# Fitting a nanobody to an aldehyde-activating protein

How does a binder grip a surface that offers little to hold? This site, on an aldehyde-activating protein from a Gammaproteobacteria bacterium, combines a short helix of alanine and valine with neighbouring strands and loops. Small nonpolar side chains bury little area, and polar backbone groups need hydrogen-bond partners once water is displaced.

Target sequence: MTKGTGGCRCGSIRYGCASDPSMVSFFYCRDCQKASGGPFCNYAVVPVAAVTIIKGQTQSYVVEAASGNTVRREFWGECGSQLFASNKNVFVLAVGSLDDAYGICLTIAIWLDSALPWAPIPDDVDHFRQNPPITLGT

Starting nanobody: QVQLVESGGGLVQAGGSLRLSCAASGSFSIIINMGWYRQAPGKQRDFLAVIIIDGDTLYADSVKGRFTISRDNAKNTAYLQMNSLKVEDTAVYYCAAKDLPEYHKTYWGQGTQVTVSS

All structures and changes in binding described here come from computation, and none has been checked by experiment. Numbering is sequential along each chain, not by an antibody scheme. Mutations are always in the binder, and each variant is made from and compared with the working design, the best so far.

## V50W

Problem: What happens when a CDR2 valine becomes a bulky tryptophan?

Solution: V50W is predicted to bind more weakly and is dropped. Val50 rests against the target's Thr52, whereas the variant has no reliable docked arrangement. The double ring may be too large for this space.

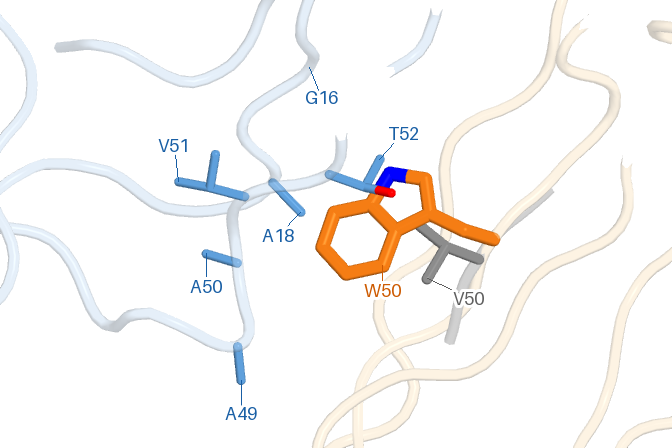
V50W near target Ala50 and Thr52, with the old side chain gray, the new one orange and target residues blue. These views use one predicted model apiece and draw its polar contacts as dashes; the text follows the consensus of the predictions, so the two can differ.

## L100W

Problem: Does CDR3 benefit from exchanging leucine for tryptophan?

Solution: Predicted binding is worse with L100W, so the starting design stays. Leu100 only grazes the target's Val48, and with tryptophan the complex cannot be modelled with confidence. A broad, rigid ring may be hard to accommodate here.

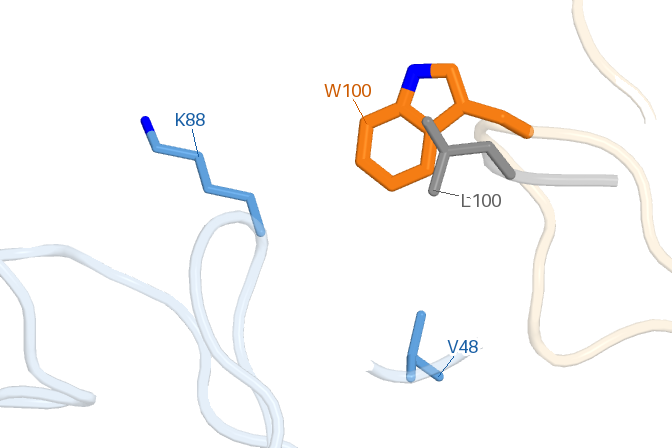
L100W with target Val48 and Lys88.

## N33Y

Problem: Can tyrosine stand in for an asparagine in CDR1?

Solution: N33Y is expected to bind more weakly and is set aside. Asn33 hydrogen-bonds to the backbone of target Ala49, and the variant finds no dependable placement. Tyrosine's hydroxyl probably reaches too far to make the same bond.

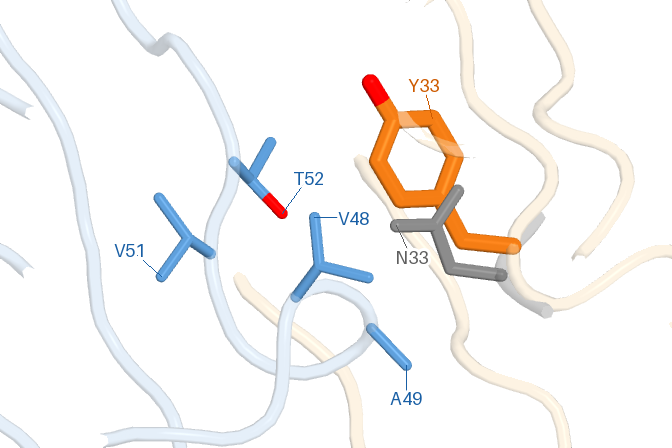
N33Y beside target Ala49, Val51 and Thr52.

## T57W/L100R

Problem: What follows from tryptophan in CDR2 together with arginine in CDR3?

Solution: T57W/L100R is predicted to bind more tightly and becomes the working design. Trp57 just brushes target Lys3 and Ala18, as threonine does, while Arg100 gives up leucine's faint contact with target Val48. These contacts do not explain the gain, and neither mutation can be credited alone.

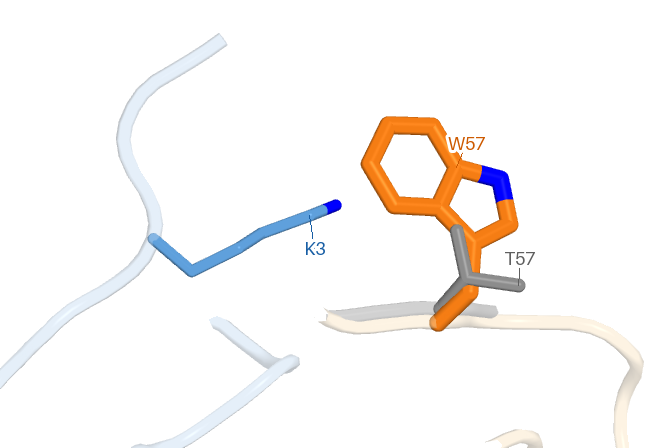
T57W next to target Lys3.

## I32M

Problem: Is methionine interchangeable with isoleucine in CDR1?

Solution: I32M is predicted to bind much worse and is discarded. Ile32 lies against target Ala49, but methionine leaves the docking uncertain. Both are hydrophobic, so shape or flexibility may be responsible.

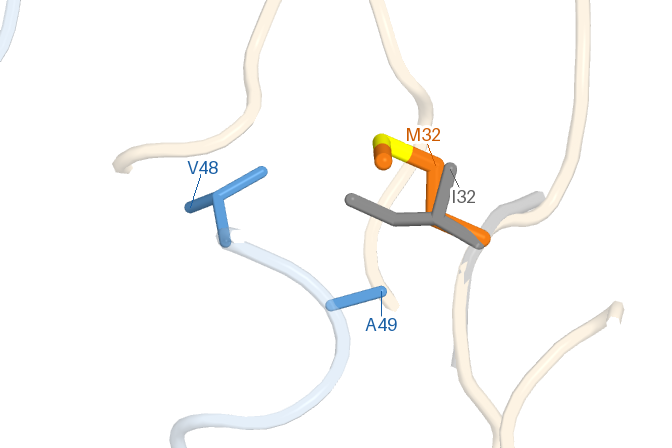
I32M near target Val48 and Ala49.

## I52L/D54S/W57T/P101S

Problem: How do three CDR2 mutations fare alongside a serine in CDR3?

Solution: The combination is predicted to bind more weakly and is not kept. Leu52 preserves isoleucine's contacts with target Ala49 and Ala50, and binder positions 54 and 101 have no lasting contact before or after. Thr57 loses tryptophan's light touch on target Lys3 and Ala18, a possible cause that this variant does not isolate.

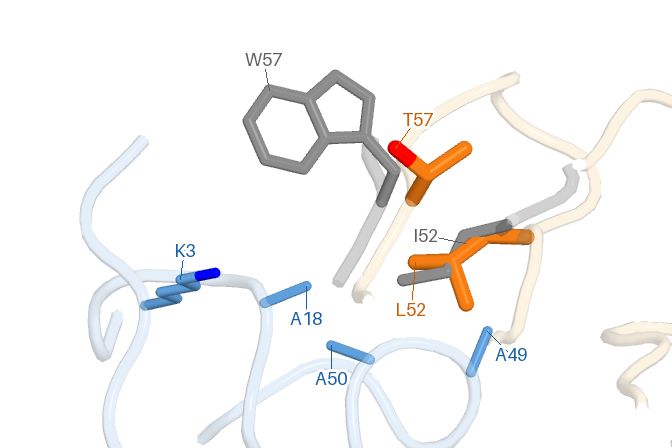
I52L and W57T with target Lys3, Ala18, Ala49 and Ala50.

## P101A

Problem: What if a CDR3 proline becomes alanine?

Solution: P101A is predicted to bind far more tightly and is carried forward. Neither residue holds a contact with the target, so the interface offers no direct explanation. Removing proline's ring frees the backbone, which may let the loop settle more favorably.

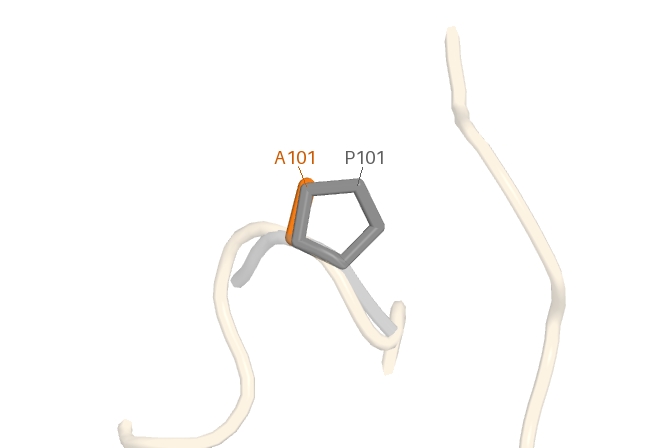
P101A, with no target residue close enough to be drawn.

## I32P/V50F/Y59L/Y103N

Problem: What comes of changing all three CDRs at once?

Solution: This variant is predicted to bind better and takes over as the working design. Where Val50 meets only target Thr52, Phe50 also covers target Gly16, Cys17, Ala18 and Ala50. A flat ring plausibly suits these small residues, although the mutations share the credit. Pro32 retains only a trace of the contact with target Ala49, and position 59 stays off the target. Asn103 skims target Arg72, giving up tyrosine's packing with target Val48 and Ser86 and its hydrogen bond to the latter.

The binder also shifts. Its Asn33 gains a hydrogen bond to target Thr52, and its Asp56 nestles against target Ser19 and hydrogen-bonds to it. Binder Tyr37 loses its bond to the target's Ile53 backbone, while binder Phe47 and His104 leave target Thr52 and Arg72, respectively.

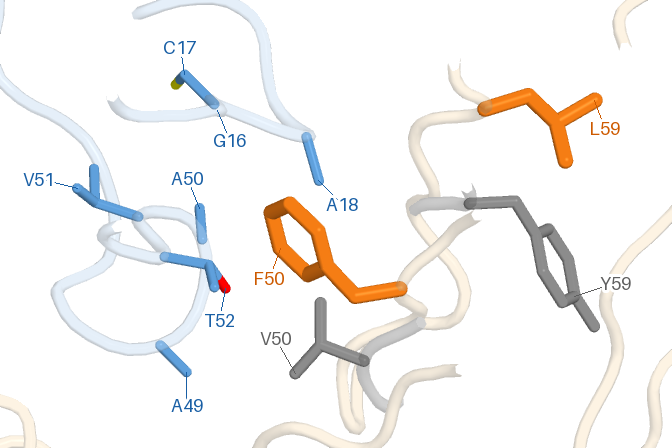
V50F and Y59L with target Gly16, Cys17, Ala18, Ala50 and Thr52.

## F50I/D54E/L58Q/N103S

Problem: How does isoleucine at position 50 do alongside three polar replacements?

Solution: Much weaker binding is predicted, and the variant is dropped. It has no trustworthy pose. In the working design, Asp54 and Asn103 only graze target Pro47 and Arg72, but Phe50 packs broadly and Leu58 covers target Lys3, Gly4, Gly16 and Ala18. Shrinking the first of these hydrophobic residues and making the second polar may undo that packing.

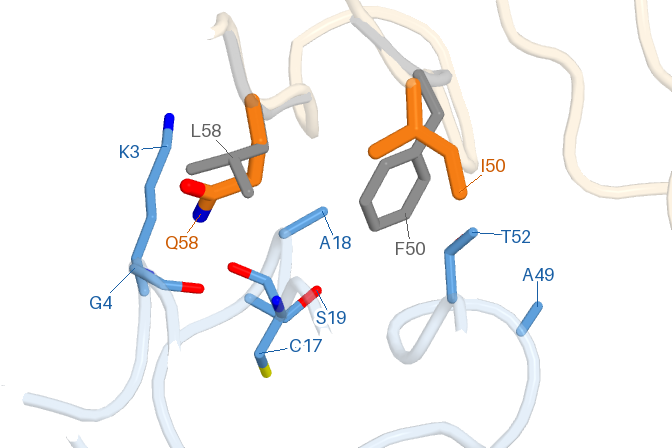
L58Q and F50I, laid onto the earlier design's pose, near target Lys3, Gly4, Ala18 and Thr52.

## D56F/W57Q

Problem: Can neighbouring CDR2 positions trade their polar and aromatic characters?

Solution: D56F/W57Q is predicted to bind far worse and is left behind. Asp56 contacts target Ala18 and hydrogen-bonds to target Ser19, while Trp57 lies along target Lys3 and makes a backbone hydrogen bond with it. The variant cannot be placed reliably. Phenylalanine lacks aspartate's acceptor oxygens and glutamine lacks a ring, so either loss could matter.

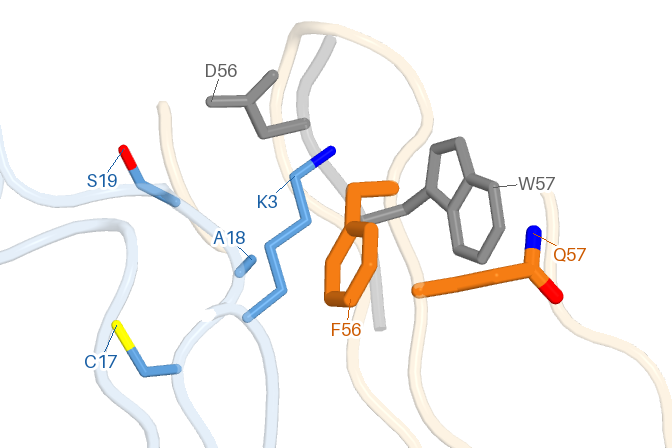
D56F and W57Q beside target Lys3, Ala18 and Ser19.

## I52V/L58M/K98E/A101Y

Problem: What do two conservative CDR2 swaps do when CDR3 also takes a charge reversal and a tyrosine?

Solution: Predicted binding becomes much weaker, so the working design stands. No convincing complex emerges. Before mutation, Ile52 meets target Ala49 and Ala50, Leu58 covers the target around Gly16, and Ala101 now touches target Val48. Lys98 hydrogen-bonds to the target's Val51 backbone, where glutamate could not act as a donor. That is one plausible cause, and crowding by tyrosine is another.

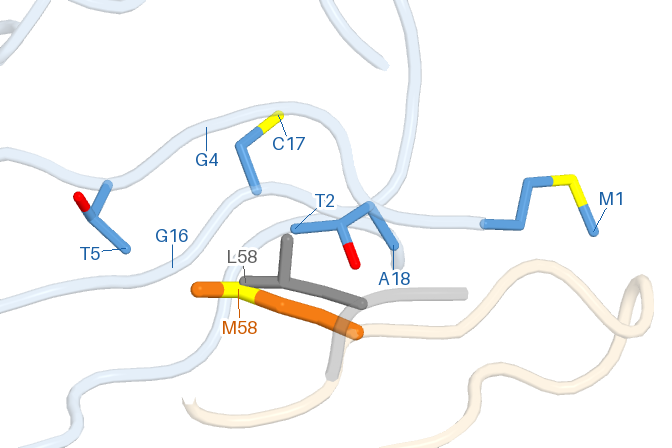
L58M near target Gly4, Gly16 and Ala18.

## P32K/N33W/F50W/A101V

Problem: What is the effect of enlarging four side chains across the CDRs?

Solution: The variant is expected to bind far more weakly and is discarded. Its docking is unresolved. Pro32 barely reaches target Ala49, but Asn33 bonds to target Ala49 and Thr52, and Phe50 and Ala101 both pack against the target. Crowding seems likely, consistent with the single mutations N33Y and V50W.

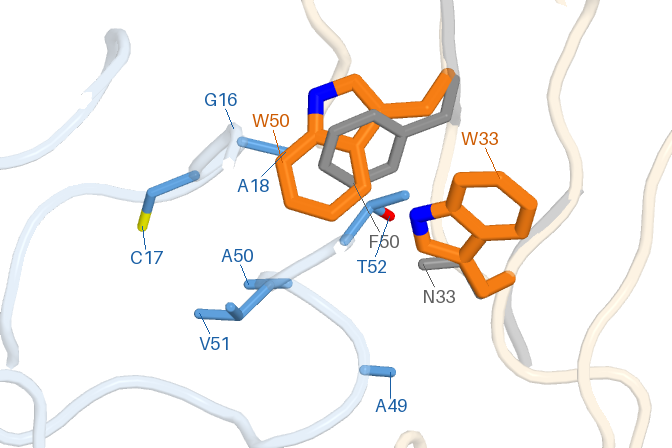
F50W and N33W, laid onto the earlier design's pose, with target Ala18, Ala49, Ala50 and Thr52.

## P32Y/N33S/W57P/N103D

Problem: How do tyrosine and serine in CDR1 combine with proline in CDR2 and aspartate in CDR3?

Solution: Together they are predicted to bind worse and are not adopted. Tyr32 gains packing with target Pro47, Ala49 and Ala50, so bulk can fit there. Ser33 keeps the bond to target Ala49 but not to Thr52, Pro57 loses target Lys3, and Asp103 lightly touches target Val48 and Ala49 instead of Arg72.

As the binder shifts, its Tyr37 and Phe47 engage target Thr52. Binder Phe50 gains target Val51 but leaves Gly16 and Cys17, and binder Ile52 leaves target Ala49. The losses apparently outweigh the gains.

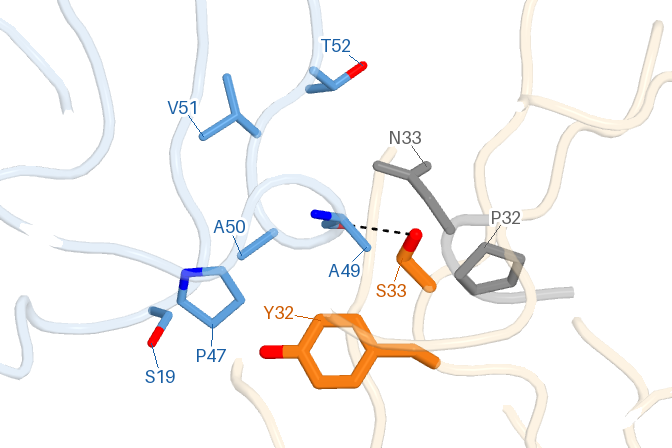
P32Y and N33S with target Pro47, Ala49, Ala50 and Thr52.

## N103W

Problem: What does tryptophan do in place of a CDR3 asparagine?

Solution: N103W is predicted to bind about equally well, and the working design keeps asparagine. Asn103 only skims target Arg72, whereas Trp103 settles among target Val48, Val51, Ile53, Phe84 and Phe91. Binder Ala101 loses target Val48, however, which may offset the new hydrophobic packing. More contact need not mean tighter predicted binding.

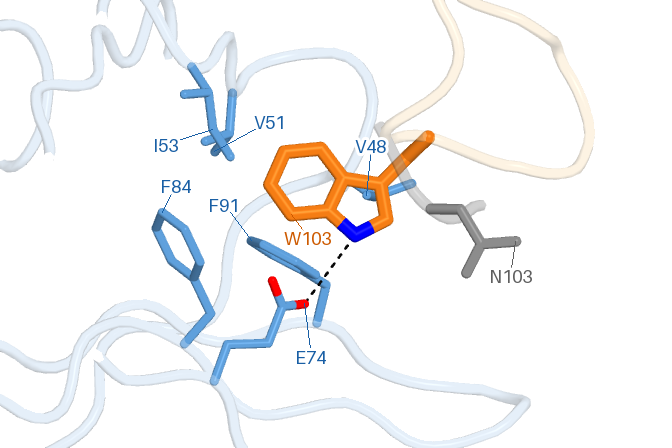
N103W, with the old binder laid onto the new pose, among target Val48, Val51, Ile53, Phe84 and Phe91.

## W57T

Problem: What happens when position 57 alone returns to threonine?

Solution: W57T is predicted to bind much more weakly, so tryptophan stays. Thr57 keeps the backbone hydrogen bond with target Lys3 but no longer packs against it, and binder Asp56 loses its packing with target Ser19. This single mutation isolates the value of the tryptophan side chain, which probably covers lysine's hydrocarbon stem and steadies the neighbouring loop.

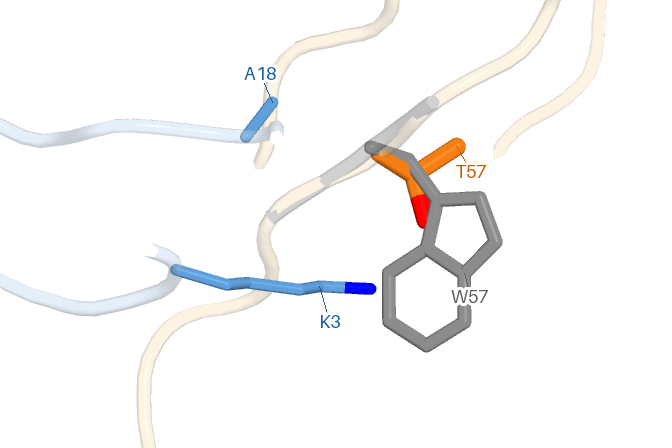
W57T beside target Lys3 and Ala18.

## F50I/I52V/L58S/K98M

Problem: How does the binder respond to three smaller CDR2 side chains and an uncharged residue at 98?

Solution: Far worse binding is predicted, and the variant is dropped. It lacks a credible docked structure. The mutations trim Phe50, Ile52 and Leu58, which cover the target's glycines and alanines, and remove the Lys98 amine that bonds to the target's Val51 backbone. Each loss may contribute.

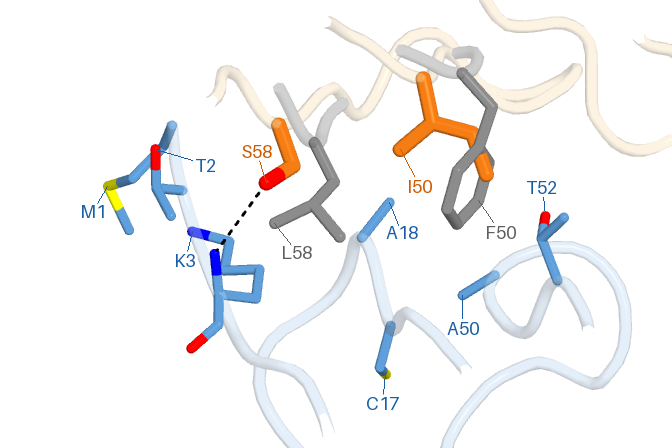
L58S and F50I near target Lys3, Cys17, Ala18 and Thr52.

## What this target wants

The best design overall carries I32P/V50F/T57W/Y59L/L100R/P101A/Y103N. It is predicted to bind far more tightly than the start, with a confidently modelled interface.

Final nanobody: QVQLVESGGGLVQAGGSLRLSCAASGSFSIIPNMGWYRQAPGKQRDFLAFIIIDGDWLLADSVKGRFTISRDNAKNTAYLQMNSLKVEDTAVYYCAAKDRAENHKTYWGQGTQVTVSS

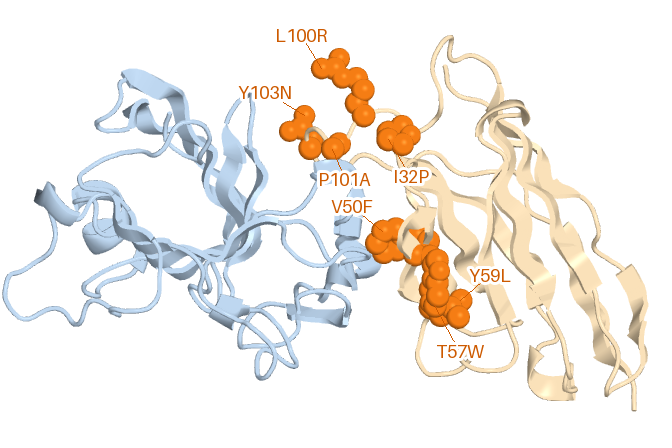
The final complex, with the target pale blue, the binder pale orange and side chains that differ from the start as orange spheres.

The predictions favor a hydrophobic CDR2 face, with binder Phe50, Ile52 and Leu58 over the target's small residues and Trp57 against target Lys3. They also favor alanine over proline at binder position 101. Single mutations support Trp57 and Ala101, while the case for the others rests on contacts and combined changes.

The favored polar anchors are binder Asn33 for target Ala49 and Thr52, Asp56 for target Ser19, and Lys98 for the target's Val51 backbone. Binder His104 meets target Ile53, Phe84 and Phe91 and hydrogen-bonds to target Glu74, while framework Phe47 covers target Ile54.

The predictions argue against large rings at binder position 33, tryptophan at 50 or 100, methionine at 32, and combinations that thin the CDR2 face or remove its supporting hydrogen bonds. Extra bulk at 103 is tolerated but brings no predicted gain.